A nanobody against a YdcH family protein from Thaumasiovibrio

Target sequence: MLGEKHDLVTDFPHFSERIAEMRQQNADFKEMSQQYDDLDKQIRVLELNDSPISDMAFNRLKKHRAHLKDRLYHMLTH

Starting nanobody, numbered sequentially along the chain: QVQLVESGGGLVQPGRSLRLSCAASGYPVSFIYMAWYRQAPGKQRELVASIKIGGSTNYADSVKGRFTISRDNGKNTVYLQMNSLKPEDTAVYYCNVKFYDYWGQGTQVTVSS

Here is the predicted structure of the unmutated complex.
């Protein structure tokens, strides 16, 4: 079983309706939010197992997730 | 630390094929969305093809049926197979980690008789 998920709706519960609207209205937002959720799932899978990738590569995935989260938040609030 | 190196470009006649490679270091291509873009002189950079974590792909209408994006996780490399090349495919081709600032230098593709 995967650990606690941090998908976009879980991270921004007050924006659930706005997220749904943006996914329908903005193709880049839709795809970026999907990449965020997919990447979060992959990071959680790696955390549950002895990761087959280096600590450096794993940290880059986490930084990528944080970068996507910041961009999505910016789009949600502007 | 993250490097994307495009290769495989060249001058080819219309109707011929090329395979572009994007070798990534420092970033596992199987865990992210990767994309190919192209930019012709005087035009905006445009998305050509993308591949998602699960392997599903997306293509620009102008290349559907002719181009195929794929990846080899063992070599940490993403490919663009370009068949039935046309003069309008002439451009510098870039690979990129989609929605992030990891860009390669690009590789020139010129389709001319």
């Amino acid at each position: 079983m995967l650990g606690e998920k941090h998908d976009l709706v879980t991270d921004f519960p007050h924006f659930s309706e706005r997220i749904a609207e943006m996914r329908q209205q903005n193709a880049d937002f839709k795809e970026m939010s999907q990449q965020y959720d997919d990447l979060d799932k992959q990071i959680r899978v790696l955390e549950l197992n002895d990761s087959p990738i280096s600590d450096m590569a794993f940290n880059r995935l986490k930084k990528h997730r944080a970068h996507l989260k910041d961009r999505l938040y910016h789009m949600l609030t502007h | 630390q993250v490097q994307l190196v495009e290769s495989g470009g060249g001058l080819v006649q219309p109707g011929r094929s090329l395979r572009l490679s994007c070798a990534a270091s420092g970033y596992p291509v199987s865990f992210i969305y990767m994309a190919w873009y192209r930019q012709a002189p005087g035009k905006q950079r445009e998305l050509v093809a993308s591949i998602k974590i699960g392997g599903s792909t997306n293509y620009a209408d102008s290349v559907k049926g002719r181009f195929t994006i794929s990846r080899d996780n063992g070599k940490n490399t993403v490919y663009l197979q370009m068949n039935s090349l046309k003069p309008e495919d002439t451009a510098v081709y870039y690979c990129n980690v989609k929605f992030y600032d990891y860009w390669g230098q690009g590789t020139q593709v010129t389709v001319s008789s």

All structures and binding changes here come from computational prediction, and none has been measured.

1. Applied to the starting nanobody, serine 50 to asparagine with phenylalanine 99 to leucine is predicted to strongly disfavor binding. Ser50 in CDR2 only grazes the target's Glu31. Phe99 in CDR3 packs against the target's Asp28, Glu31 and Met32, and its backbone hydrogen bonds to target Arg71. The variant has no reliable pose. Losing the broad aromatic ring is a plausible cause, though the two mutations cannot be separated. The starting design stays.

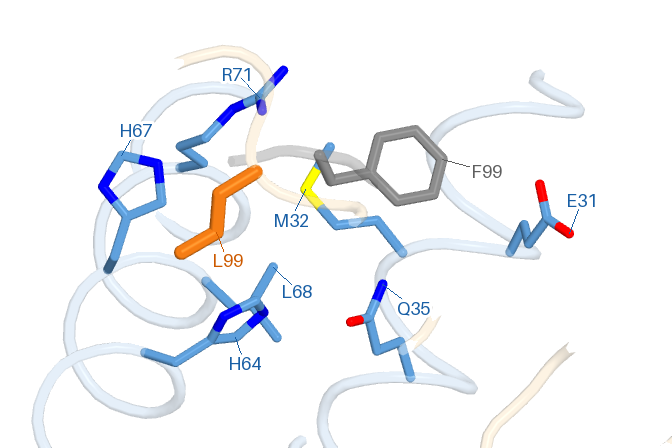
Phenylalanine 99 to leucine, overlaid on the earlier pose near target Glu31, Met32 and Arg71, with the old side chain gray, the new one orange and target residues blue. The close-ups each come from a single predicted structure, whose polar contacts are dashed; the text counts only contacts that most of the models share.

2. The variant with valine 97 to isoleucine and tyrosine 100 to valine behaves in the model as a binder about equivalent to the starting design. In CDR3, Val97 packs on target His64, and Tyr100 on His64 and His67. Their replacements only brush these histidines, and the binder's Lys98 stops packing on target Glu31. This packing appears dispensable, but neither mutation is kept.

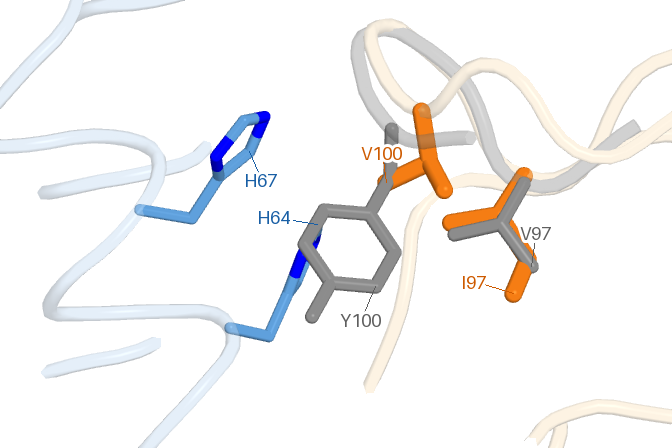
Valine 97 to isoleucine and tyrosine 100 to valine, beside target His64 and His67.

3. Tyrosine 27 to arginine with tyrosine 33 to glutamate: predicted binding deteriorates sharply versus the starting design. In CDR1, Tyr27 lies against target Arg60 and His64, hydrogen bonding to the histidine. Tyr33 packs on target Glu31 and Gln35 and hydrogen bonds to Asp38. The variant cannot be placed with confidence. Each mutation would bring like charges together, arginine near Arg60 and glutamate near Glu31 and Asp38, so repulsion may contribute. Both are dropped.

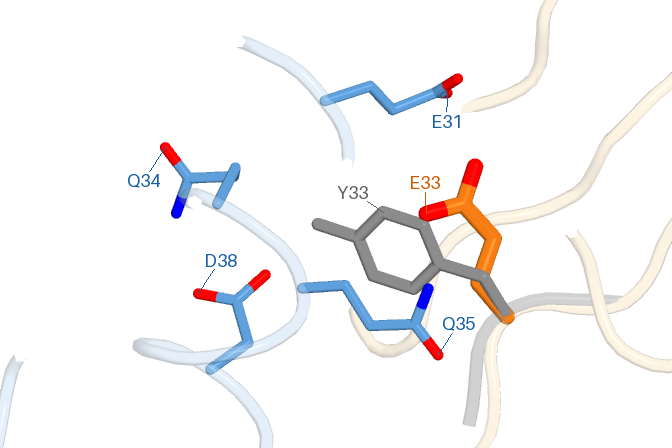
Tyrosine 33 to glutamate, overlaid on the earlier pose near target Glu31, Gln34, Gln35 and Asp38.

4. Here lysine 98 to phenylalanine with phenylalanine 99 to tyrosine lowers predicted binding. Lys98 in CDR3 forms a salt bridge with target Glu31, and its backbone hydrogen bonds to Gln35. Phenylalanine cannot supply that charge, while tyrosine adds a hydroxyl to the ring beside target Met32. With no dependable pose, the lost salt bridge is only a likely contributor. The starting design remains the best design so far.

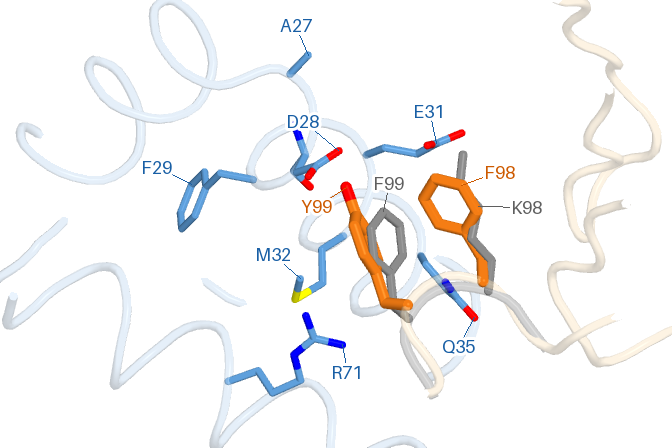
Lysine 98 to phenylalanine and phenylalanine 99 to tyrosine, overlaid on the earlier pose near target Asp28, Glu31 and Met32.

5. Applied to the best design so far, phenylalanine 99 to histidine with tyrosine 100 to arginine heavily disfavors binding in the model. No convincing pose emerges. Histidine is smaller and more polar than the ring that covered target Met32, and arginine puts a positive charge where Tyr100 met the target's histidines. Variant 2 tolerates losing Tyr100, which casts suspicion on position 99 or the new charge. Neither mutation is kept.

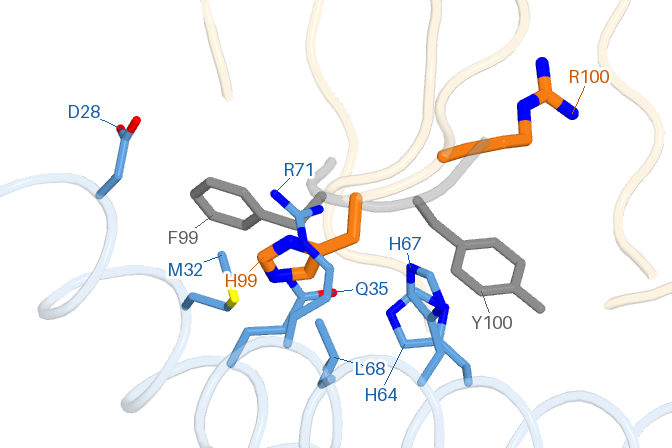
Phenylalanine 99 to histidine and tyrosine 100 to arginine, overlaid on the earlier pose near target Met32, His64, His67 and Arg71.

6. The variant with glycine 26 to leucine and lysine 98 to arginine behaves as an improved binder in the prediction. In CDR1, Leu26 trades glycine's backbone hydrogen bond to target Arg60 for packing on Met56 and Arg60. Arg98 keeps the salt bridge to target Glu31 and adds one to Asp28, probably because its broad guanidinium group can span both acids. The binder's Tyr100 loses its packing on target His67. Either mutation could account for the gain, and both are carried forward.

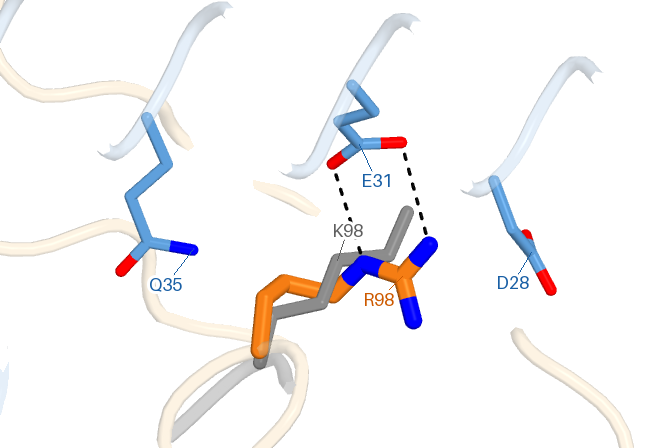
Lysine 98 to arginine, with target Asp28, Glu31 and Gln35.

7. Phenylalanine 31 to proline with phenylalanine 99 to leucine: modelled binding falls steeply versus the best design so far, variant 6. Phe31 in CDR1 rests on target Gln42, Leu46 and Leu61, a largely hydrophobic patch. Proline would cover less of it and constrain the loop, while Leu99 again removes the ring beside target Met32. The pose is unresolved, and both mutations are discarded.

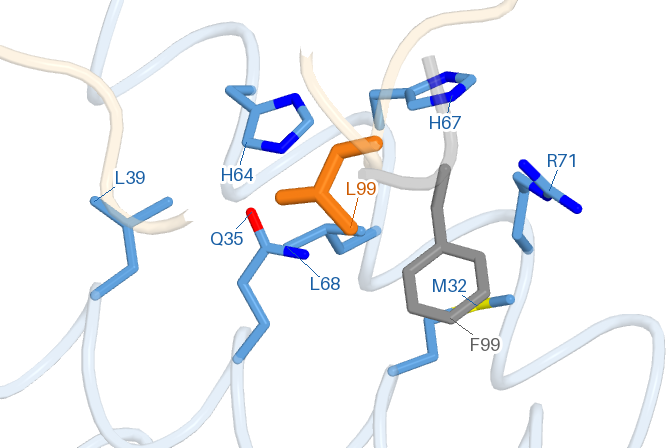
Phenylalanine 99 to leucine, overlaid on the earlier pose near target Met32, Leu68 and Arg71.

8. Here tyrosine 27 to isoleucine with proline 28 to arginine keeps predicted binding about steady. In CDR1, Tyr27 packs on target Arg60 and His64, and Pro28 on Ala57 and Leu61. Afterwards, Ile27 meets target Leu61 and Arg28 meets target Ile53. The binder's Ile32 also gains packing on target Leu61 and His64, and its Phe99 on target Leu68. The new contacts seem to offset those lost, and variant 6 stays.

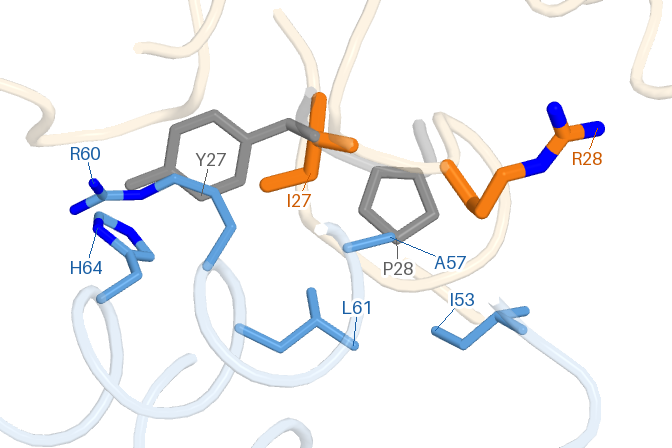
Tyrosine 27 to isoleucine and proline 28 to arginine, near target Ile53, Ala57, Arg60 and Leu61.

9. Applied to the best design so far, tyrosine 27 to valine with phenylalanine 99 to threonine is expected to greatly disfavor binding. The model finds no trustworthy pose. Position 27 accepts a similar branched side chain in variant 8, so the likelier problem is small, polar threonine, which could hardly cover target Asp28, Glu31 and Met32 as Phe99 does. Neither mutation is retained.

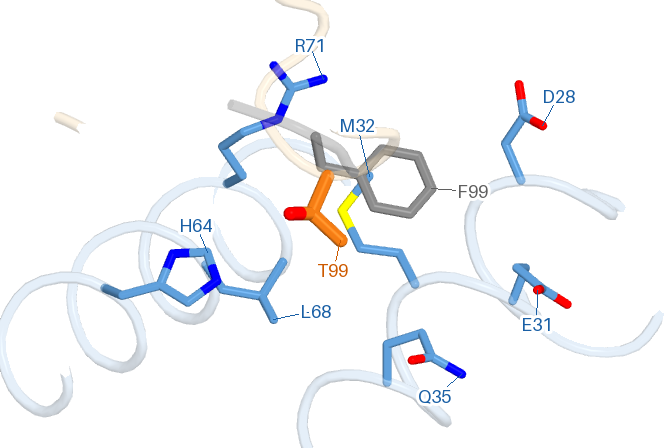
Phenylalanine 99 to threonine, near target Asp28, Glu31, Met32 and Arg71.

10. The variant with leucine 26 to glycine and phenylalanine 99 to tyrosine behaves as a compromised binder in the model. Gly26 regains its backbone hydrogen bond to target Arg60 but gives up leucine's packing on Met56 and Arg60. Tyr99 preserves the phenylalanine contacts and adds hydrogen bonds to target Asp28 and Glu31. The lost packing, or the cost of stripping water from the hydroxyl, may outweigh these bonds. Variant 6 stands.

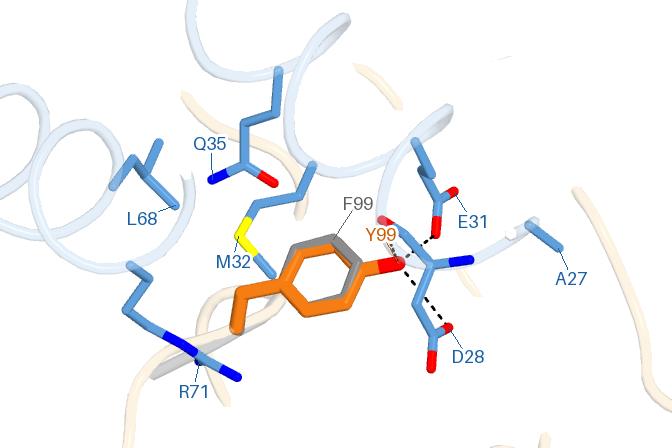
Phenylalanine 99 to tyrosine, near target Asp28, Glu31 and Met32.

11. Tyrosine 33 to threonine with phenylalanine 99 to lysine: computed binding deteriorates greatly versus the best design so far. Tyr33 lies along target Glu31, Gln34, Gln35 and Asp38, hydrogen bonding to Asp38 and the Gln34 backbone. Threonine is probably too short to do the same, and lysine replaces the ring beside target Met32 with a flexible, charged chain. No credible pose results, and both mutations are dropped.

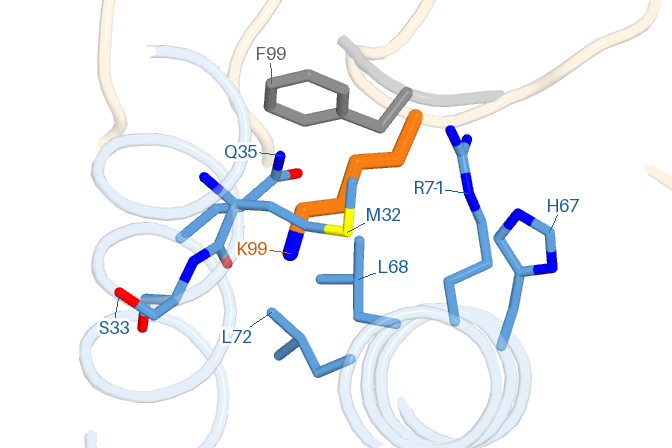
Phenylalanine 99 to lysine, overlaid on the earlier pose near target Met32, Leu68 and Arg71.

12. Here phenylalanine 31 to asparagine with lysine 52 to tyrosine sharply lowers predicted binding. Asparagine offers a small polar amide to target Leu46 and Leu61, where Phe31 provides a hydrophobic face. In CDR2, bulky tyrosine replaces the lysine that hydrogen bonds to target Gln34. The variant's placement is uncertain and either change could be responsible, so both are set aside.

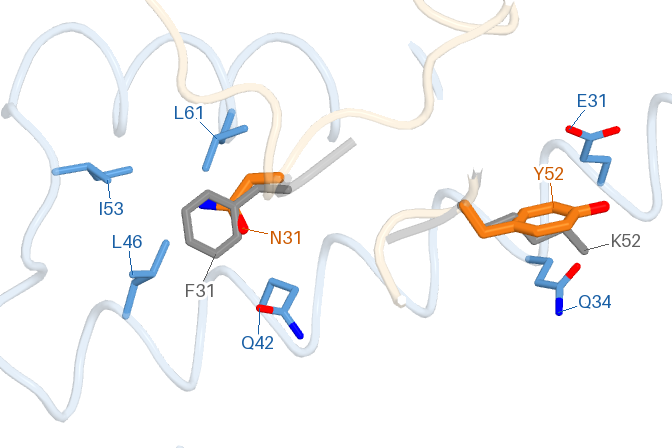
Phenylalanine 31 to asparagine and lysine 52 to tyrosine, overlaid on the earlier pose near target Gln34, Gln42, Leu46 and Leu61.

13. Applied to the best design so far, tyrosine 27 to histidine with phenylalanine 31 to tryptophan is predicted to disfavor binding by a wide margin. His27 still packs on target Arg60 but loses His64. Trp31 keeps target Gln42, Leu46 and Leu61 and also reaches target Ile53. These contacts do not explain so large a drop, although the bigger ring may fit awkwardly. Variant 6 is unchanged.

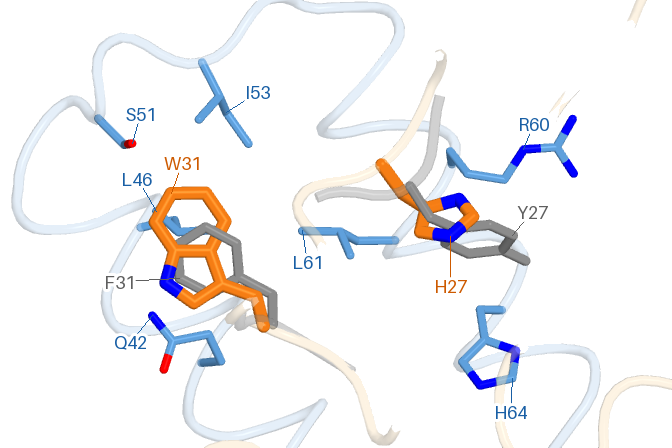
Tyrosine 27 to histidine and phenylalanine 31 to tryptophan, near target Leu46, Ile53, Arg60 and Leu61.

14. The variant with isoleucine 32 to phenylalanine and valine 97 to isoleucine is modelled as an improved binder. Ile32 in CDR1 makes only glancing contact with target Gln35, Leu39, Leu61 and His64, whereas Phe32 packs on Leu61 and His64. Ile97 stays against His64, as valine does, while the binder's Tyr27 loses that contact. The ring plausibly fills spare room, though its contribution is not isolated. Both mutations join the best design so far.

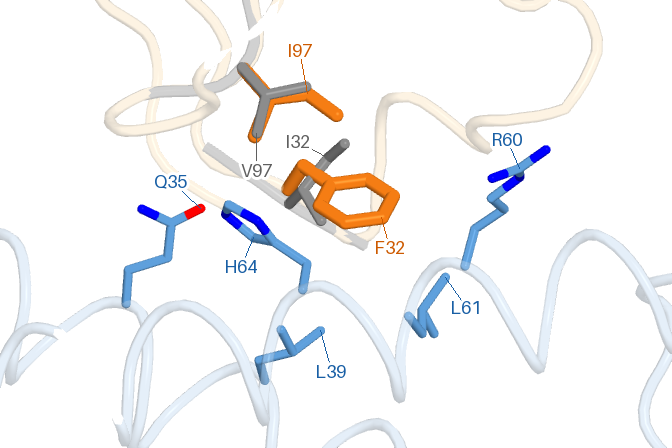
Isoleucine 32 to phenylalanine and valine 97 to isoleucine, near target Leu39, Leu61 and His64.

15. Phenylalanine 31 to tyrosine with glycine 54 to aspartate: predicted binding improves over the best design so far. Tyr31 retains the packing on target Gln42, Leu46 and Leu61 and extends to Ile53 in a target loop. Position 54 in CDR2 has no persistent target contact before or after. Tyrosine may extend the packing without tryptophan's bulk, but an indirect effect of Asp54 cannot be excluded. Both are carried forward.

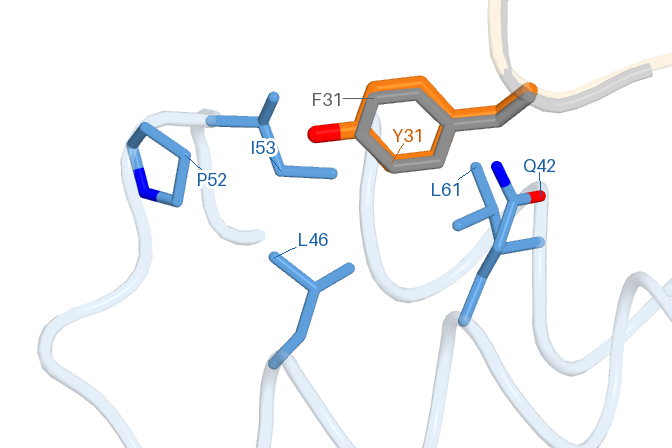
Phenylalanine 31 to tyrosine, near target Gln42, Leu46, Ile53 and Leu61.

16. Here tyrosine 31 to threonine with phenylalanine 99 to lysine greatly lowers expected binding. The binder loses both the ring against target Leu46, Ile53 and Leu61 and the ring against target Asp28, Glu31, Met32 and Arg71. Neither a short polar side chain nor a charged one seems able to replace that packing, and no well-defined pose is found. Neither mutation is kept.

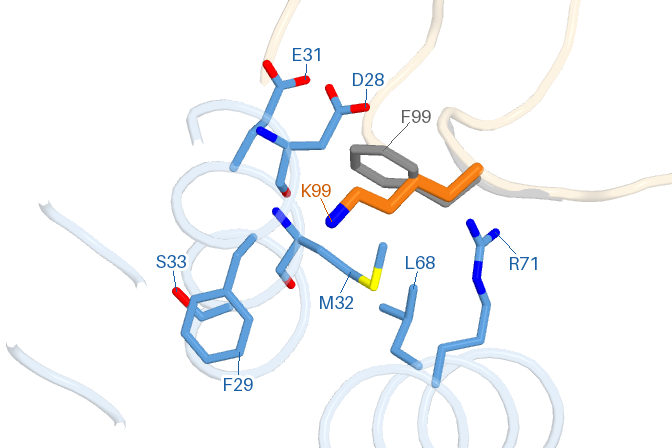
Phenylalanine 99 to lysine, overlaid on the earlier pose near target Asp28, Glu31, Met32 and Arg71.

The best design overall is variant 15, which differs from the start by Leu26, Tyr31, Phe32, Asp54, Ile97 and Arg98. It is predicted to bind far better than the starting nanobody, with moderate confidence in the modelled interface.

Final sequence: QVQLVESGGGLVQPGRSLRLSCAASLYPVSYFYMAWYRQAPGKQRELVASIKIDGSTNYADSVKGRFTISRDNGKNTVYLQMNSLKPEDTAVYYCNIRFYDYWGQGTQVTVSS

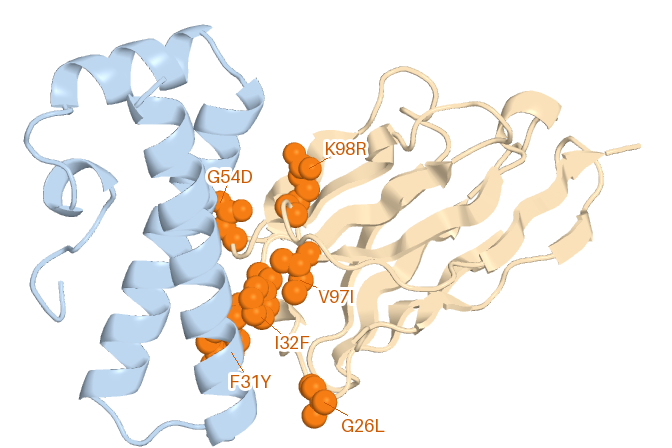
The final complex, with the target pale blue, the binder pale orange and side chains that differ from the start shown as orange spheres.

On this mostly helical target, the predictions favor aromatic packing beside a well-placed positive charge. Binder position 99 suits phenylalanine, against target Met32 and its neighbors, and position 98 suits arginine, bridging target Asp28 and Glu31. Position 31 favors tyrosine or phenylalanine on the patch around target Leu46 and Leu61. The binder's Tyr33 supplies both packing and hydrogen bonds from target Glu31 to Asp38. Hydrophobic side chains are favored at binder position 26, against target Arg60, and at 32 and 97, around target His64. In CDR2, Lys52 hydrogen bonds to target Gln34, and the binder's Ile53 packs on target Asp38 and Gln42. Binder positions 27, 28 and 100 tolerate some change.

The predictions argue against replacing Phe99, even with tyrosine, against proline, small polar residues or tryptophan at 31, and against giving up Tyr33 or the positive charge at 98. Because every variant pairs two mutations, these preferences remain inferences, best supported at position 99, where every replacement tried accompanies weaker predicted binding.